# Tuning a nanobody against LexA

The target is the repressor LexA from Longispora, or possibly one domain of it. In many bacteria, LexA keeps DNA damage response genes switched off.

Target sequence: MIELLTDTRREVLATIAGYTRSHGYPPSLREVAASTGLSTTTTDYHLRRLANGGYVRRDYGRSRSLVLTDLGSAVAL

The site combines the target's N-terminal loop (Met1 to Thr6), the start of the following helix (Asp7 to Arg10), and a stretch running from Ala33 through a loop to a helix bearing Thr42, Tyr45, His46 and Arg49.

Starting nanobody: QVQLVESGGGLVQVGGSLRLSCVVSGSISSDYEIGWYRQAPGKRREMVADIDIRGEAFYAGSVKGRFTISRDNAKKTSYLQMNNVKPEDTGVYYCRLDSDSSYWGQGTQVTVSS

Folding the sequences together gives this model.
């Protein structure tokens, strides 16, 4: 079942993709929140929905563990 | 043009209840999620609750167990039932529709008095 990609989730994906492309490593949760203008709680919600949809992977115990999947990378473009 | 109109805000005593409504008007061609956000004086706007088209709900930790979000897809309306309200629940409550684009209502004031 395809997870709904809302306007906000597309923006979050684009932020992760752009940051990673520019820096060579993924952004932290706080950096995504700052870039999108969302609270960290709201950003975390969207990341959970994106992970459930197979667009990102993350390790909640490690900083900078946000990795776009092949599907997430394709949608972020 | 999509418009969102919130209603039901007002003054409520600590421990009391309020029910907010958000009516969506206009044409929406795709599935959407409806959320409730709030902004307290001096703070950033934060998500309170969100509900997808299947009825799956998410709540901020600060309101979980006290607030209930629901939606009536036929009426294009979302409800936020606020129970056991606390002073920190004071703020302007905004309805948000998130789909191919995002839309916001103008907000409704909720004031919790002791």
């Amino acid at each position: 079942m395809i997870e709904l990609l809302t306007d906000t989730r597309r923006e979050v994906l684009a932020t992760i993709a752009g940051y990673t492309r520019s820096h060579g490593y993924p952004p932290s949760l706080r950096e995504v929140a700052a870039s999108t203008g969302l609270s960290t709680t709201t950003t975390d919600y969207h990341l959970r929905r994106l992970a459930n949809g197979g667009y990102v992977r993350r390790d909640y115990g490690r900083s900078r563990s946000l990795v776009l999947t092949d599907l997430g990378s394709a949608v972020a473009l | 043009q999509v418009q969102l109109v919130e209603s039901g805000g007002g003054l409520v005593q600590v421990g009391g209840s309020l029910r907010l409504s958000c009516v969506v008007s206009g044409s929406i061609s795709s599935d959407y999620e409806i959320g409730w956000y709030r902004q307290a004086p001096g703070k950033r706007r934060e998500m309170v609750a969100d509900i997808d088209i299947r009825g799956e709900a998410f709540y901020a930790g600060s309101v979980k167990g006290r607030f209930t979000i629901s939606r009536d897809n036929a009426k294009k309306t979302s409800y936020l039932q606020m129970n056991n309200v606390k002073p920190e629940d004071t703020g302007v409550y905004y309805c948000r529709l998130d789909s191919d684009s995002s839309y916001w209502g103008q907000g409704t004031q909720v004031t919790v008095s002791s």

All structures and binding effects here are computed, and none has been measured in an experiment. Numbering is sequential along each chain, without an antibody scheme. Each step swaps binder residues in the template, the best design so far.

## Step 1

What happens with asparagine in place of Ser101 and glycine in place of Ser102? In CDR3, Ser101 grazes target Asp7 and Arg10, while Ser102 hydrogen bonds to that aspartate.

Computed binding goes down sharply, and no reliable pose emerges. Glycine removes the bonding hydroxyl and may loosen the loop, though the asparagine could also contribute.

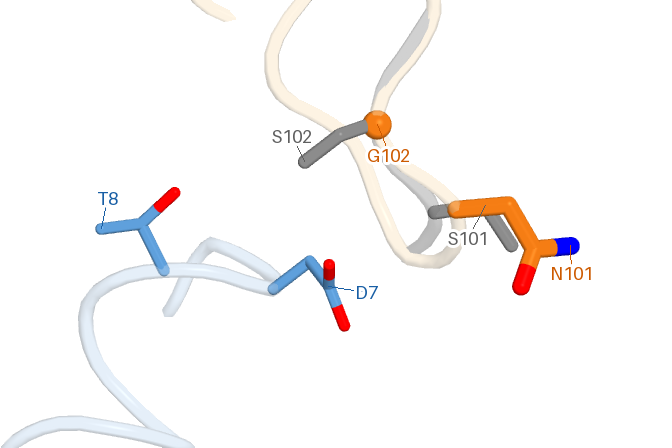
Asn101 and Gly102 laid onto the template's pose near target Asp7 and Thr8, with old side chains gray, new ones orange and target residues blue. The close-ups each come from a single predicted structure, whose polar contacts are dashed; the text follows the consensus of the predictions, so the two can differ.

## Step 2

How does the design fare with tyrosine in place of Phe58 and aspartate in place of Ser99? Phe58 in CDR2 rests against target Tyr45, and Ser99 in CDR3 bonds backbone to backbone with target Asp7.

Computed binding goes far down, leaving the placement uncertain. An acid beside target Asp7 may be repelled, and the added ring hydroxyl may fit poorly.

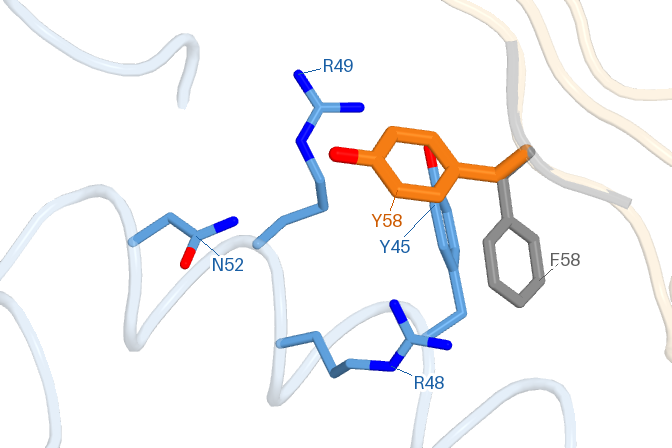
Tyr58 laid onto the template's pose near target Tyr45, Arg48, Arg49 and Asn52.

## Step 3

What about asparagine in place of Asp31 and valine in place of Phe58? Asp31 in CDR1 lies against target Leu4, and Phe58 against target Tyr45.

Computed binding goes down, with no dependable pose. Valine is probably too short to replace the ring contact, but its effect is not isolated.

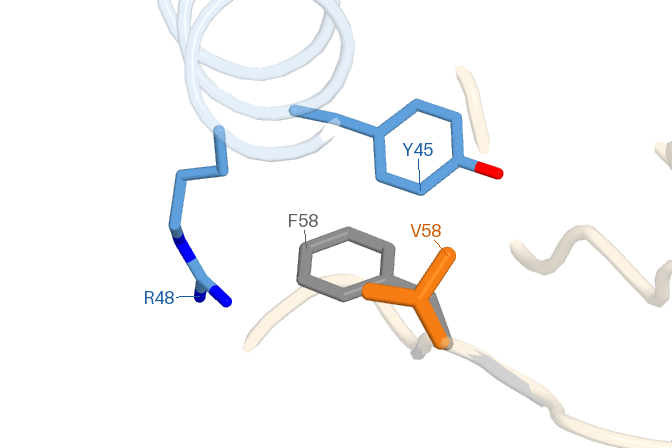
Val58 laid onto the template's pose near target Tyr45 and Arg48.

## Step 4

At those same contacts with target Leu4 and Tyr45, what comes of methionine in place of Asp31 and aspartate in place of Phe58?

Computed binding goes down steeply, and the binder cannot be placed reliably. A small charged group is likely a poor partner for the tyrosine ring.

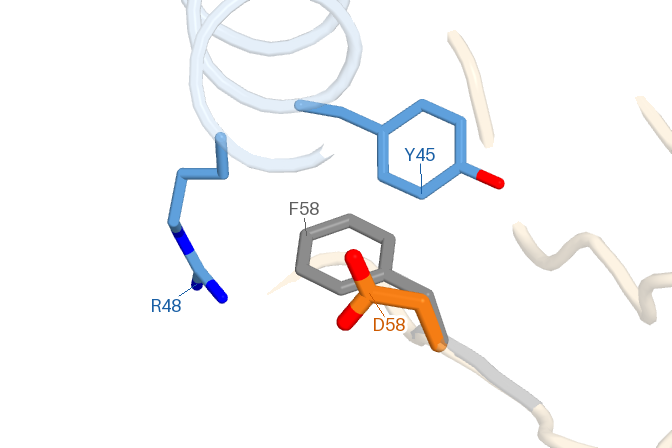
Asp58 laid onto the template's pose near target Tyr45 and Arg48.

## Step 5

What follows from valine in place of Asp100 and alanine in place of Ser101? In CDR3, the Asp100 backbone hydrogen bonds to target Arg10, and Ser101 brushes target Asp7 and Arg10.

Computed binding goes up, and both swaps enter the template. The new residues merely graze target Asp7, so added contacts do not explain the gain. Removing a negative charge near that aspartate may help.

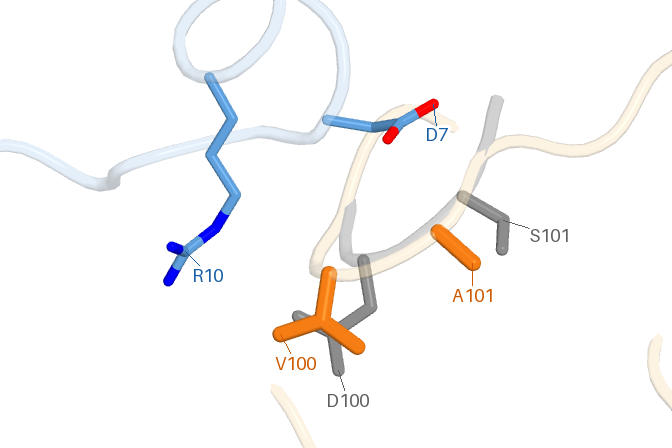
Val100 and Ala101 with target Asp7 and Arg10.

## Step 6

How does CDR3 respond to leucine in place of Asp98 and isoleucine in place of Ser102? Asp98 hydrogen bonds to target Thr6 and Thr8 and to the target backbone at Asp7 and Thr8. Ser102 bonds to target Asp7.

Computed binding goes down heavily, without a trustworthy pose. Asp98 appears to cap the exposed backbone amides where the target helix begins, and neither hydrocarbon side chain can hydrogen bond.

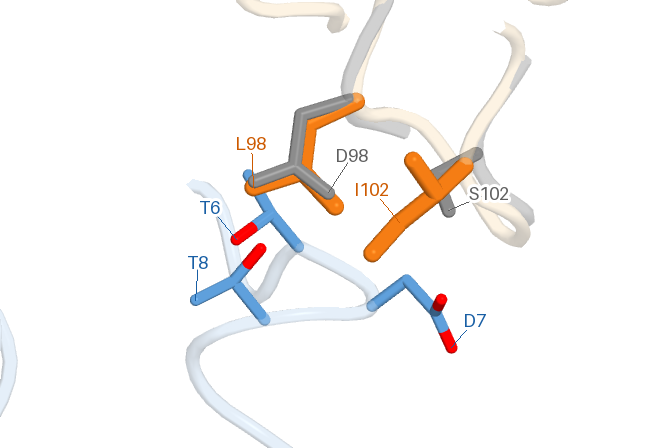
Leu98 and Ile102 laid onto the template's pose near target Thr6, Asp7 and Thr8.

## Step 7

What is the effect of leucine in place of Glu33 and aspartate in place of Ser99? Glu33 in CDR1 touches target Thr6 and forms salt bridges with target Arg9 and Arg49. Ser99 pairs backbones with target Asp7.

Computed binding goes far down, and the pose is unresolved. The likely cost is electrostatic: the arginines lose a partner while the target's aspartate gains an acidic neighbour.

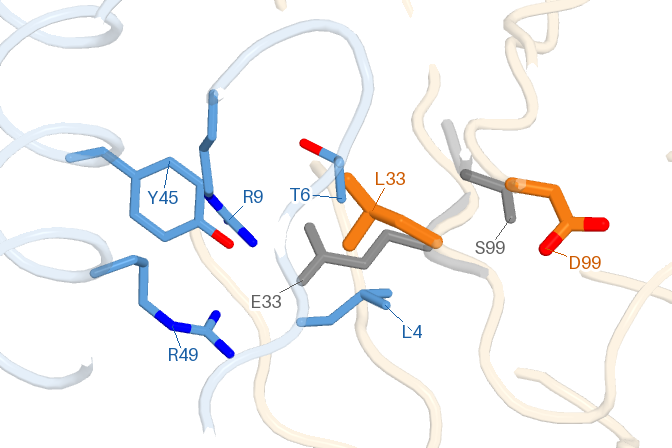
Leu33 and Asp99 laid onto the template's pose near target Thr6, Arg9 and Arg49.

## Step 8

What results from alanine in place of Phe58, which lies against target Tyr45, and arginine in place of Ala101, which skims target Asp7?

Computed binding goes down sharply, with no credible pose. Any attraction between arginine and the aspartate apparently fails to offset the missing ring or the added bulk in CDR3.

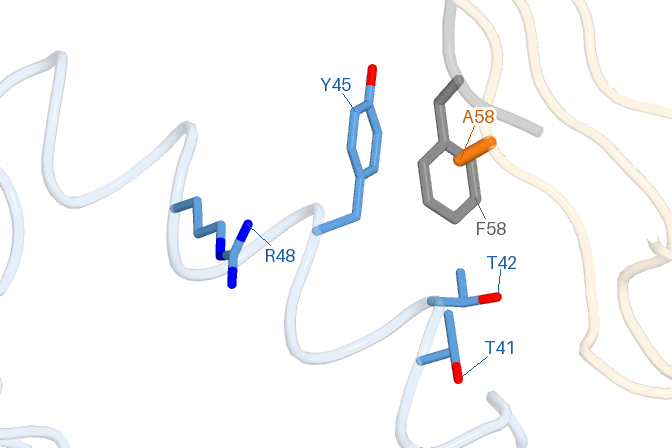
Ala58 with target Thr41, Thr42, Tyr45 and Arg48.

## Step 9

What about tryptophan in place of Tyr32 and threonine in place of Phe58? Tyr32 in CDR1 just reaches target Leu4, while Phe58 meets target Tyr45.

Computed binding goes down a long way, and placement is uncertain. Threonine offers little surface to the target's ring, and tryptophan might crowd CDR1.

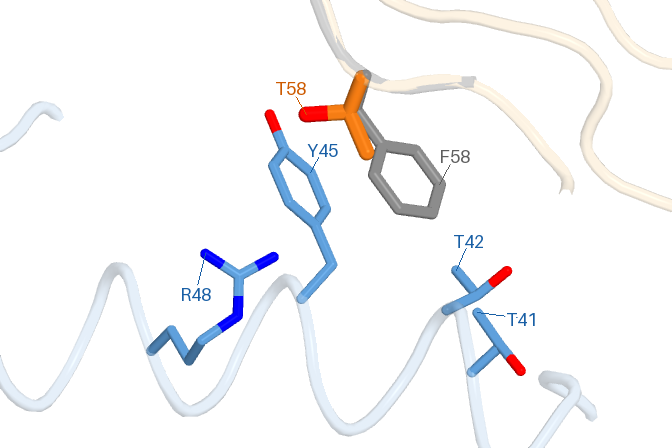
Thr58 laid onto the template's pose near target Thr42, Tyr45 and Arg48.

## Step 10

How do isoleucine in place of Asp31 and alanine in place of Phe58 fare? The old residues contact target Leu4 and Tyr45, respectively.

Computed binding goes down steeply, and no clear pose forms. Isoleucine might seem suited to leucine, but the pair also removes the aromatic contact, a plausible cause.

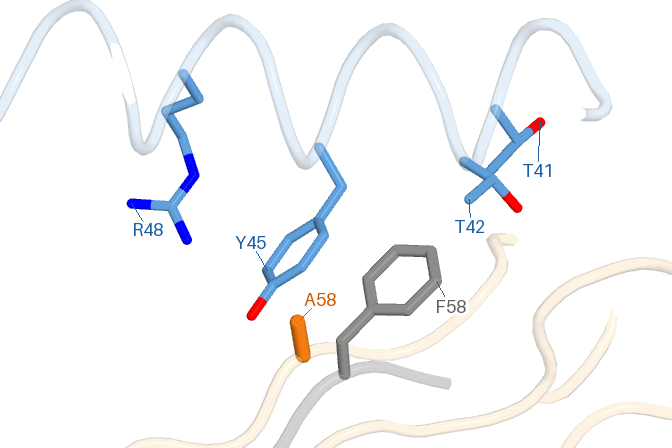
Ala58 with target Thr41, Thr42, Tyr45 and Arg48.

## Step 11

What happens with isoleucine in place of Asp31, beside target Leu4, and tyrosine in place of Val100, which grazes target Asp7?

Computed binding goes far down, without a reliable pose. The binder's Phe58 is intact here, so the isoleucine, the bulky tyrosine or both seem poorly tolerated. The old contacts do not explain why.

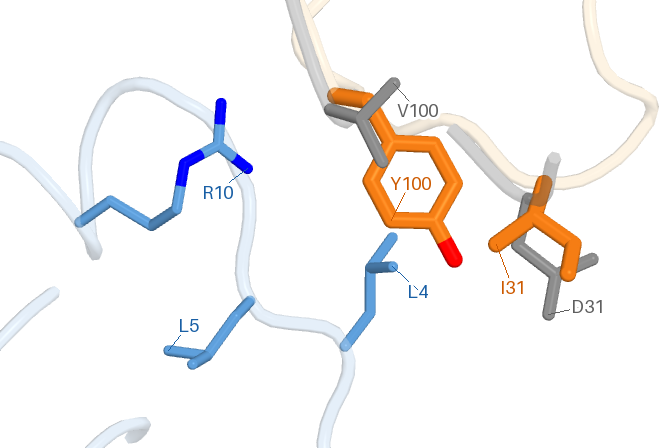
Ile31 and Tyr100 with target Leu4, Leu5 and Arg10.

## Step 12

What comes of tyrosine in place of Phe58 and arginine in place of Asp98? Phe58 meets target Tyr45, and Asp98 hydrogen bonds along target Thr6 to Thr8.

Computed binding goes down greatly, and the pose is doubtful. Long, positive arginine probably cannot take over the helix cap, although the tyrosine may share the blame.

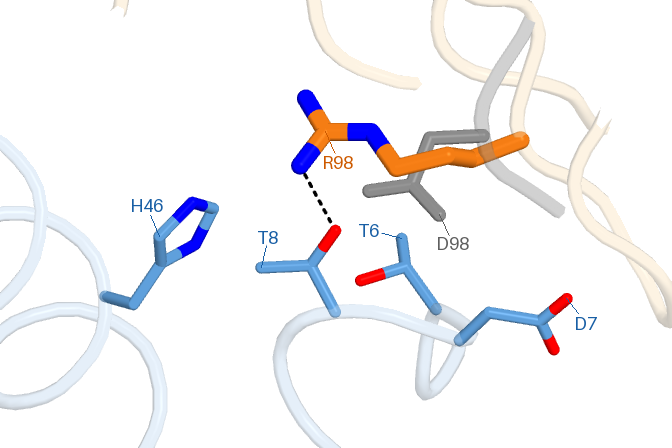
Arg98 with target Thr6, Asp7, Thr8 and His46.

## Step 13

What follows from threonine in place of Ile28 and asparagine in place of Arg54? Ile28 in CDR1 has no consistent target contact, and Arg54 in CDR2 sits near target Arg49.

Computed binding goes up, and the template takes both swaps. Thr28 makes no lasting contact, while Asn54 hydrogen bonds to the backbone of target Ile2. In the binder's framework, Tyr37 now meets target Leu38 and Thr42, and Arg44 meets target Ala34. Binder Asp31 and Asp50 lose their packing. Relieved repulsion and the new bond are likely reasons, though neither swap is tested alone.

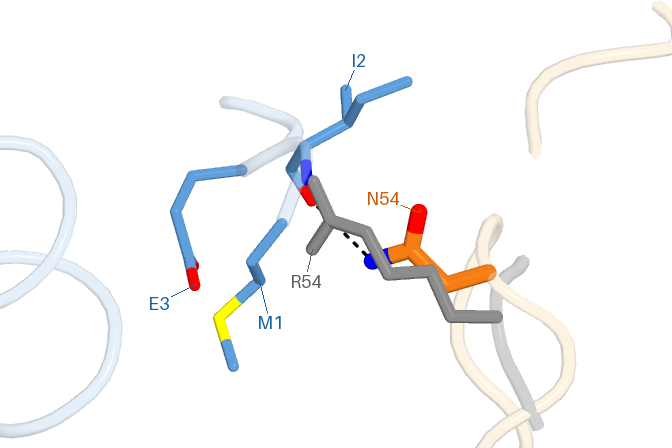
Asn54 with target Met1, Ile2 and Glu3.

## Step 14

How does the design respond to proline in place of Ala101 and valine in place of Ser102? Ala101 brushes target Asp7 and Arg10, and Ser102 leans on and hydrogen bonds to that aspartate.

Computed binding goes down sharply, with no settled pose. Valine lacks the hydroxyl, and proline may bend CDR3 out of shape.

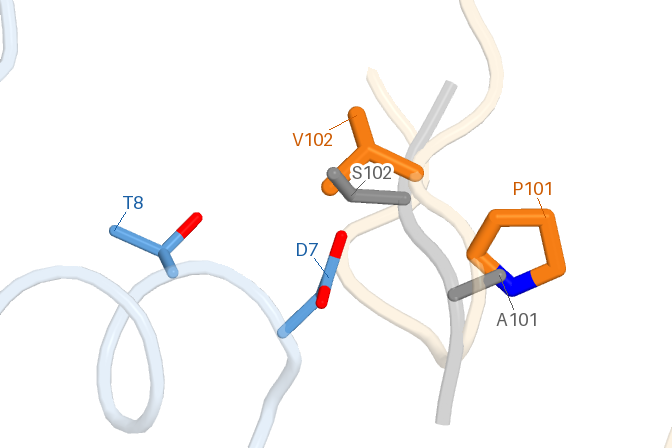
Pro101 and Val102 with target Asp7 and Thr8.

## Step 15

What about phenylalanine in place of Asp50 and histidine in place of Ala101? Asp50 in CDR2 lightly touches target Tyr45, as Ala101 does target Asp7 and Arg10.

Computed binding goes far down. Phe50 presses against target Thr42, Tyr45 and His46, and His101 grazes target Asp7, but the pose shifts. Binder Arg44 and Met47 gain bonds to the target backbone, while binder Tyr37 loses its packing against target Leu38 and Thr42. The new ring may act as a wedge.

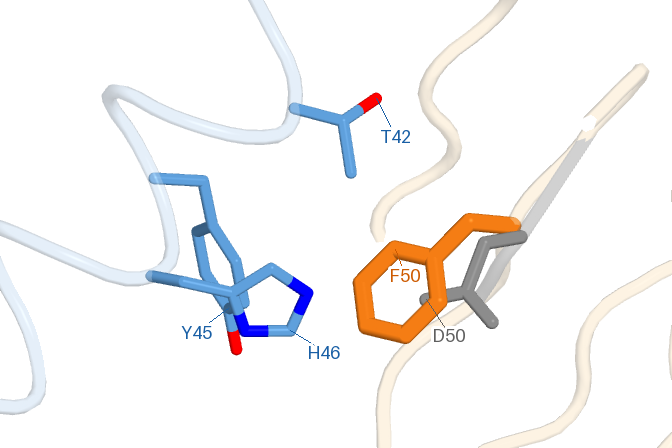
Phe50 with target Thr42, Tyr45 and His46, and the old binder laid onto the new pose.

## Step 16

What results from glutamine in place of Arg96 and histidine in place of Ser99? In CDR3, Arg96 hydrogen bonds to target Thr8, and Ser99 pairs backbones with target Asp7.

Computed binding goes down heavily, and placement is unreliable. A backbone bond needs no particular side chain, but histidine may distort the loop that presents it. The glutamine's share is unknown.

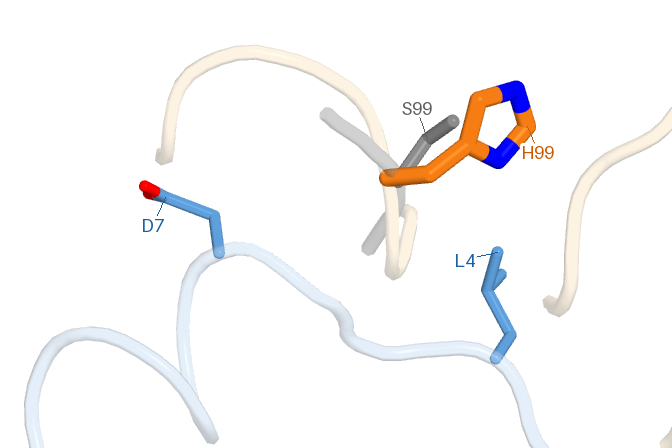
His99 laid onto the template's pose near target Leu4 and Asp7.

## Step 17

What is the effect of tyrosine in place of Glu33 and asparagine in place of Ser99? Glu33 touches target Thr6 and bridges to target Arg9 and Arg49, while Ser99 bonds to the backbone of target Asp7.

Computed binding goes down steeply, with no dependable pose. Lost charge pairing is a plausible cause, though, as in step 7, the serine changes too.

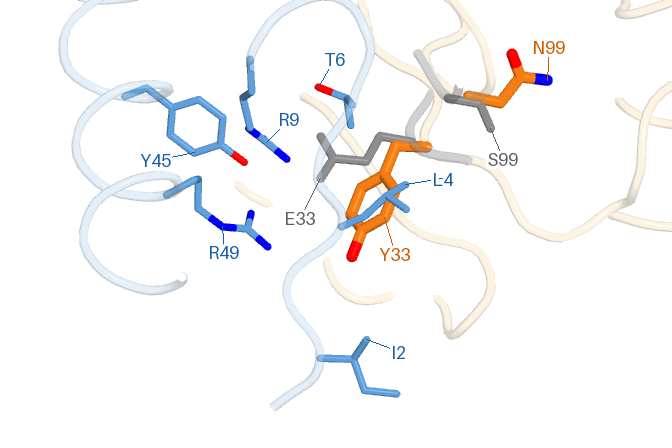
Tyr33 and Asn99 laid onto the template's pose near target Thr6, Arg9 and Arg49.

## Step 18

How do histidine in place of Arg96 and serine in place of Ala101 fare? Arg96 hydrogen bonds to target Thr8, and Ala101 skims target Asp7 and Arg10.

Computed binding goes up, and both swaps join the template. His96 only grazes target Thr8, Ser101 keeps the same light contacts, and binder Asp98 again sits near the like charge of target Asp7. These contacts do not explain the gain.

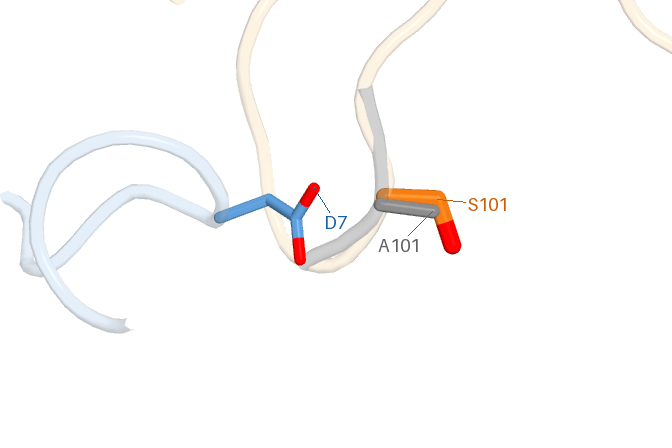
Ser101 with target Asp7.

## Step 19

What happens with isoleucine in place of Asp31 and arginine in place of His96? The old residues lightly touch target Leu4 and Thr8, respectively.

Computed binding goes far down. Ile31 settles against target Leu4, Arg96 bonds to target Thr8, and binder Glu33 and Asp50 regain contacts with target Arg49 and Tyr45. However, binder Tyr37 loses contacts with target Thr42 and His46, as does binder Arg44 with target Ala34. The loops may be gaining at the framework's expense.

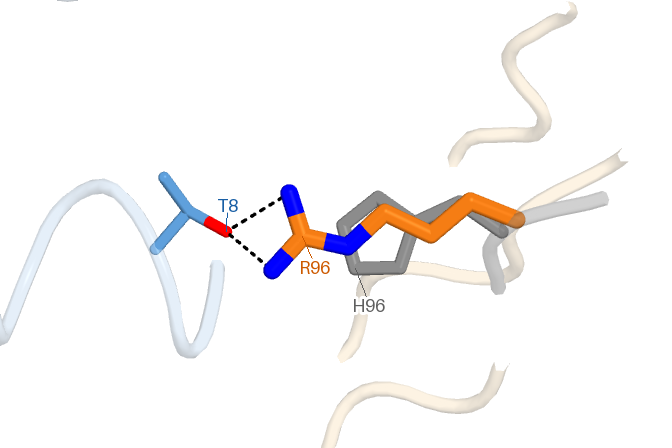
Arg96 with target Thr8.

## What this target wants

The best design comes from step 18, with computed binding far above the start. It carries Thr28, Asn54, His96 and Val100, with position 101 back to serine.

Final nanobody: QVQLVESGGGLVQVGGSLRLSCVVSGSTSSDYEIGWYRQAPGKRREMVADIDINGEAFYAGSVKGRFTISRDNAKKTSYLQMNNVKPEDTGVYYCHLDSVSSYWGQGTQVTVSS

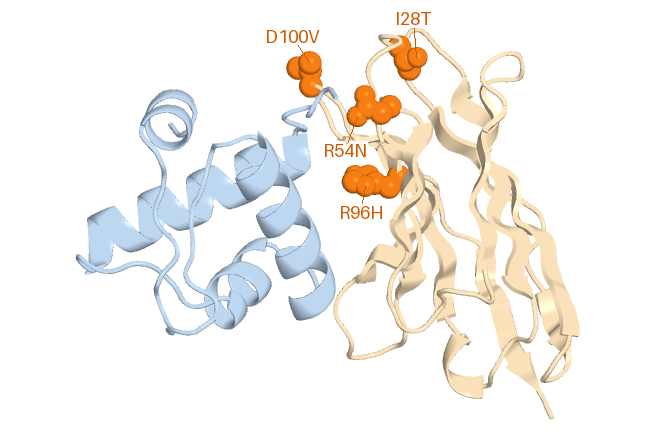
The final complex, with the target pale blue, the binder pale orange and side chains that differ from the start as orange spheres.

Because swaps come in pairs, preferences at single positions are inferences. The predictions favor a CDR3 that holds the target's first helix through Asp98, with small serines at 99 and 102 beside target Asp7. They favor acids at binder positions 33 and 52, facing target Arg9 and Arg49, and a neutral hydrogen-bonding residue at 54 beside the target's N-terminal loop, where binder Ile53 also packs. Binder Phe58 and Met47 supply hydrophobic surface for target Tyr45, while framework Tyr37, Arg44 and Arg45 engage the target from Ala34 to His46.

The predictions argue against replacing binder Glu33, Phe58, Asp98, Ser99 or Ser102, and against a hydrophobic residue at 31 or a bulky ring at 50. Extra local contacts appear not to pay when the framework's packing is disturbed.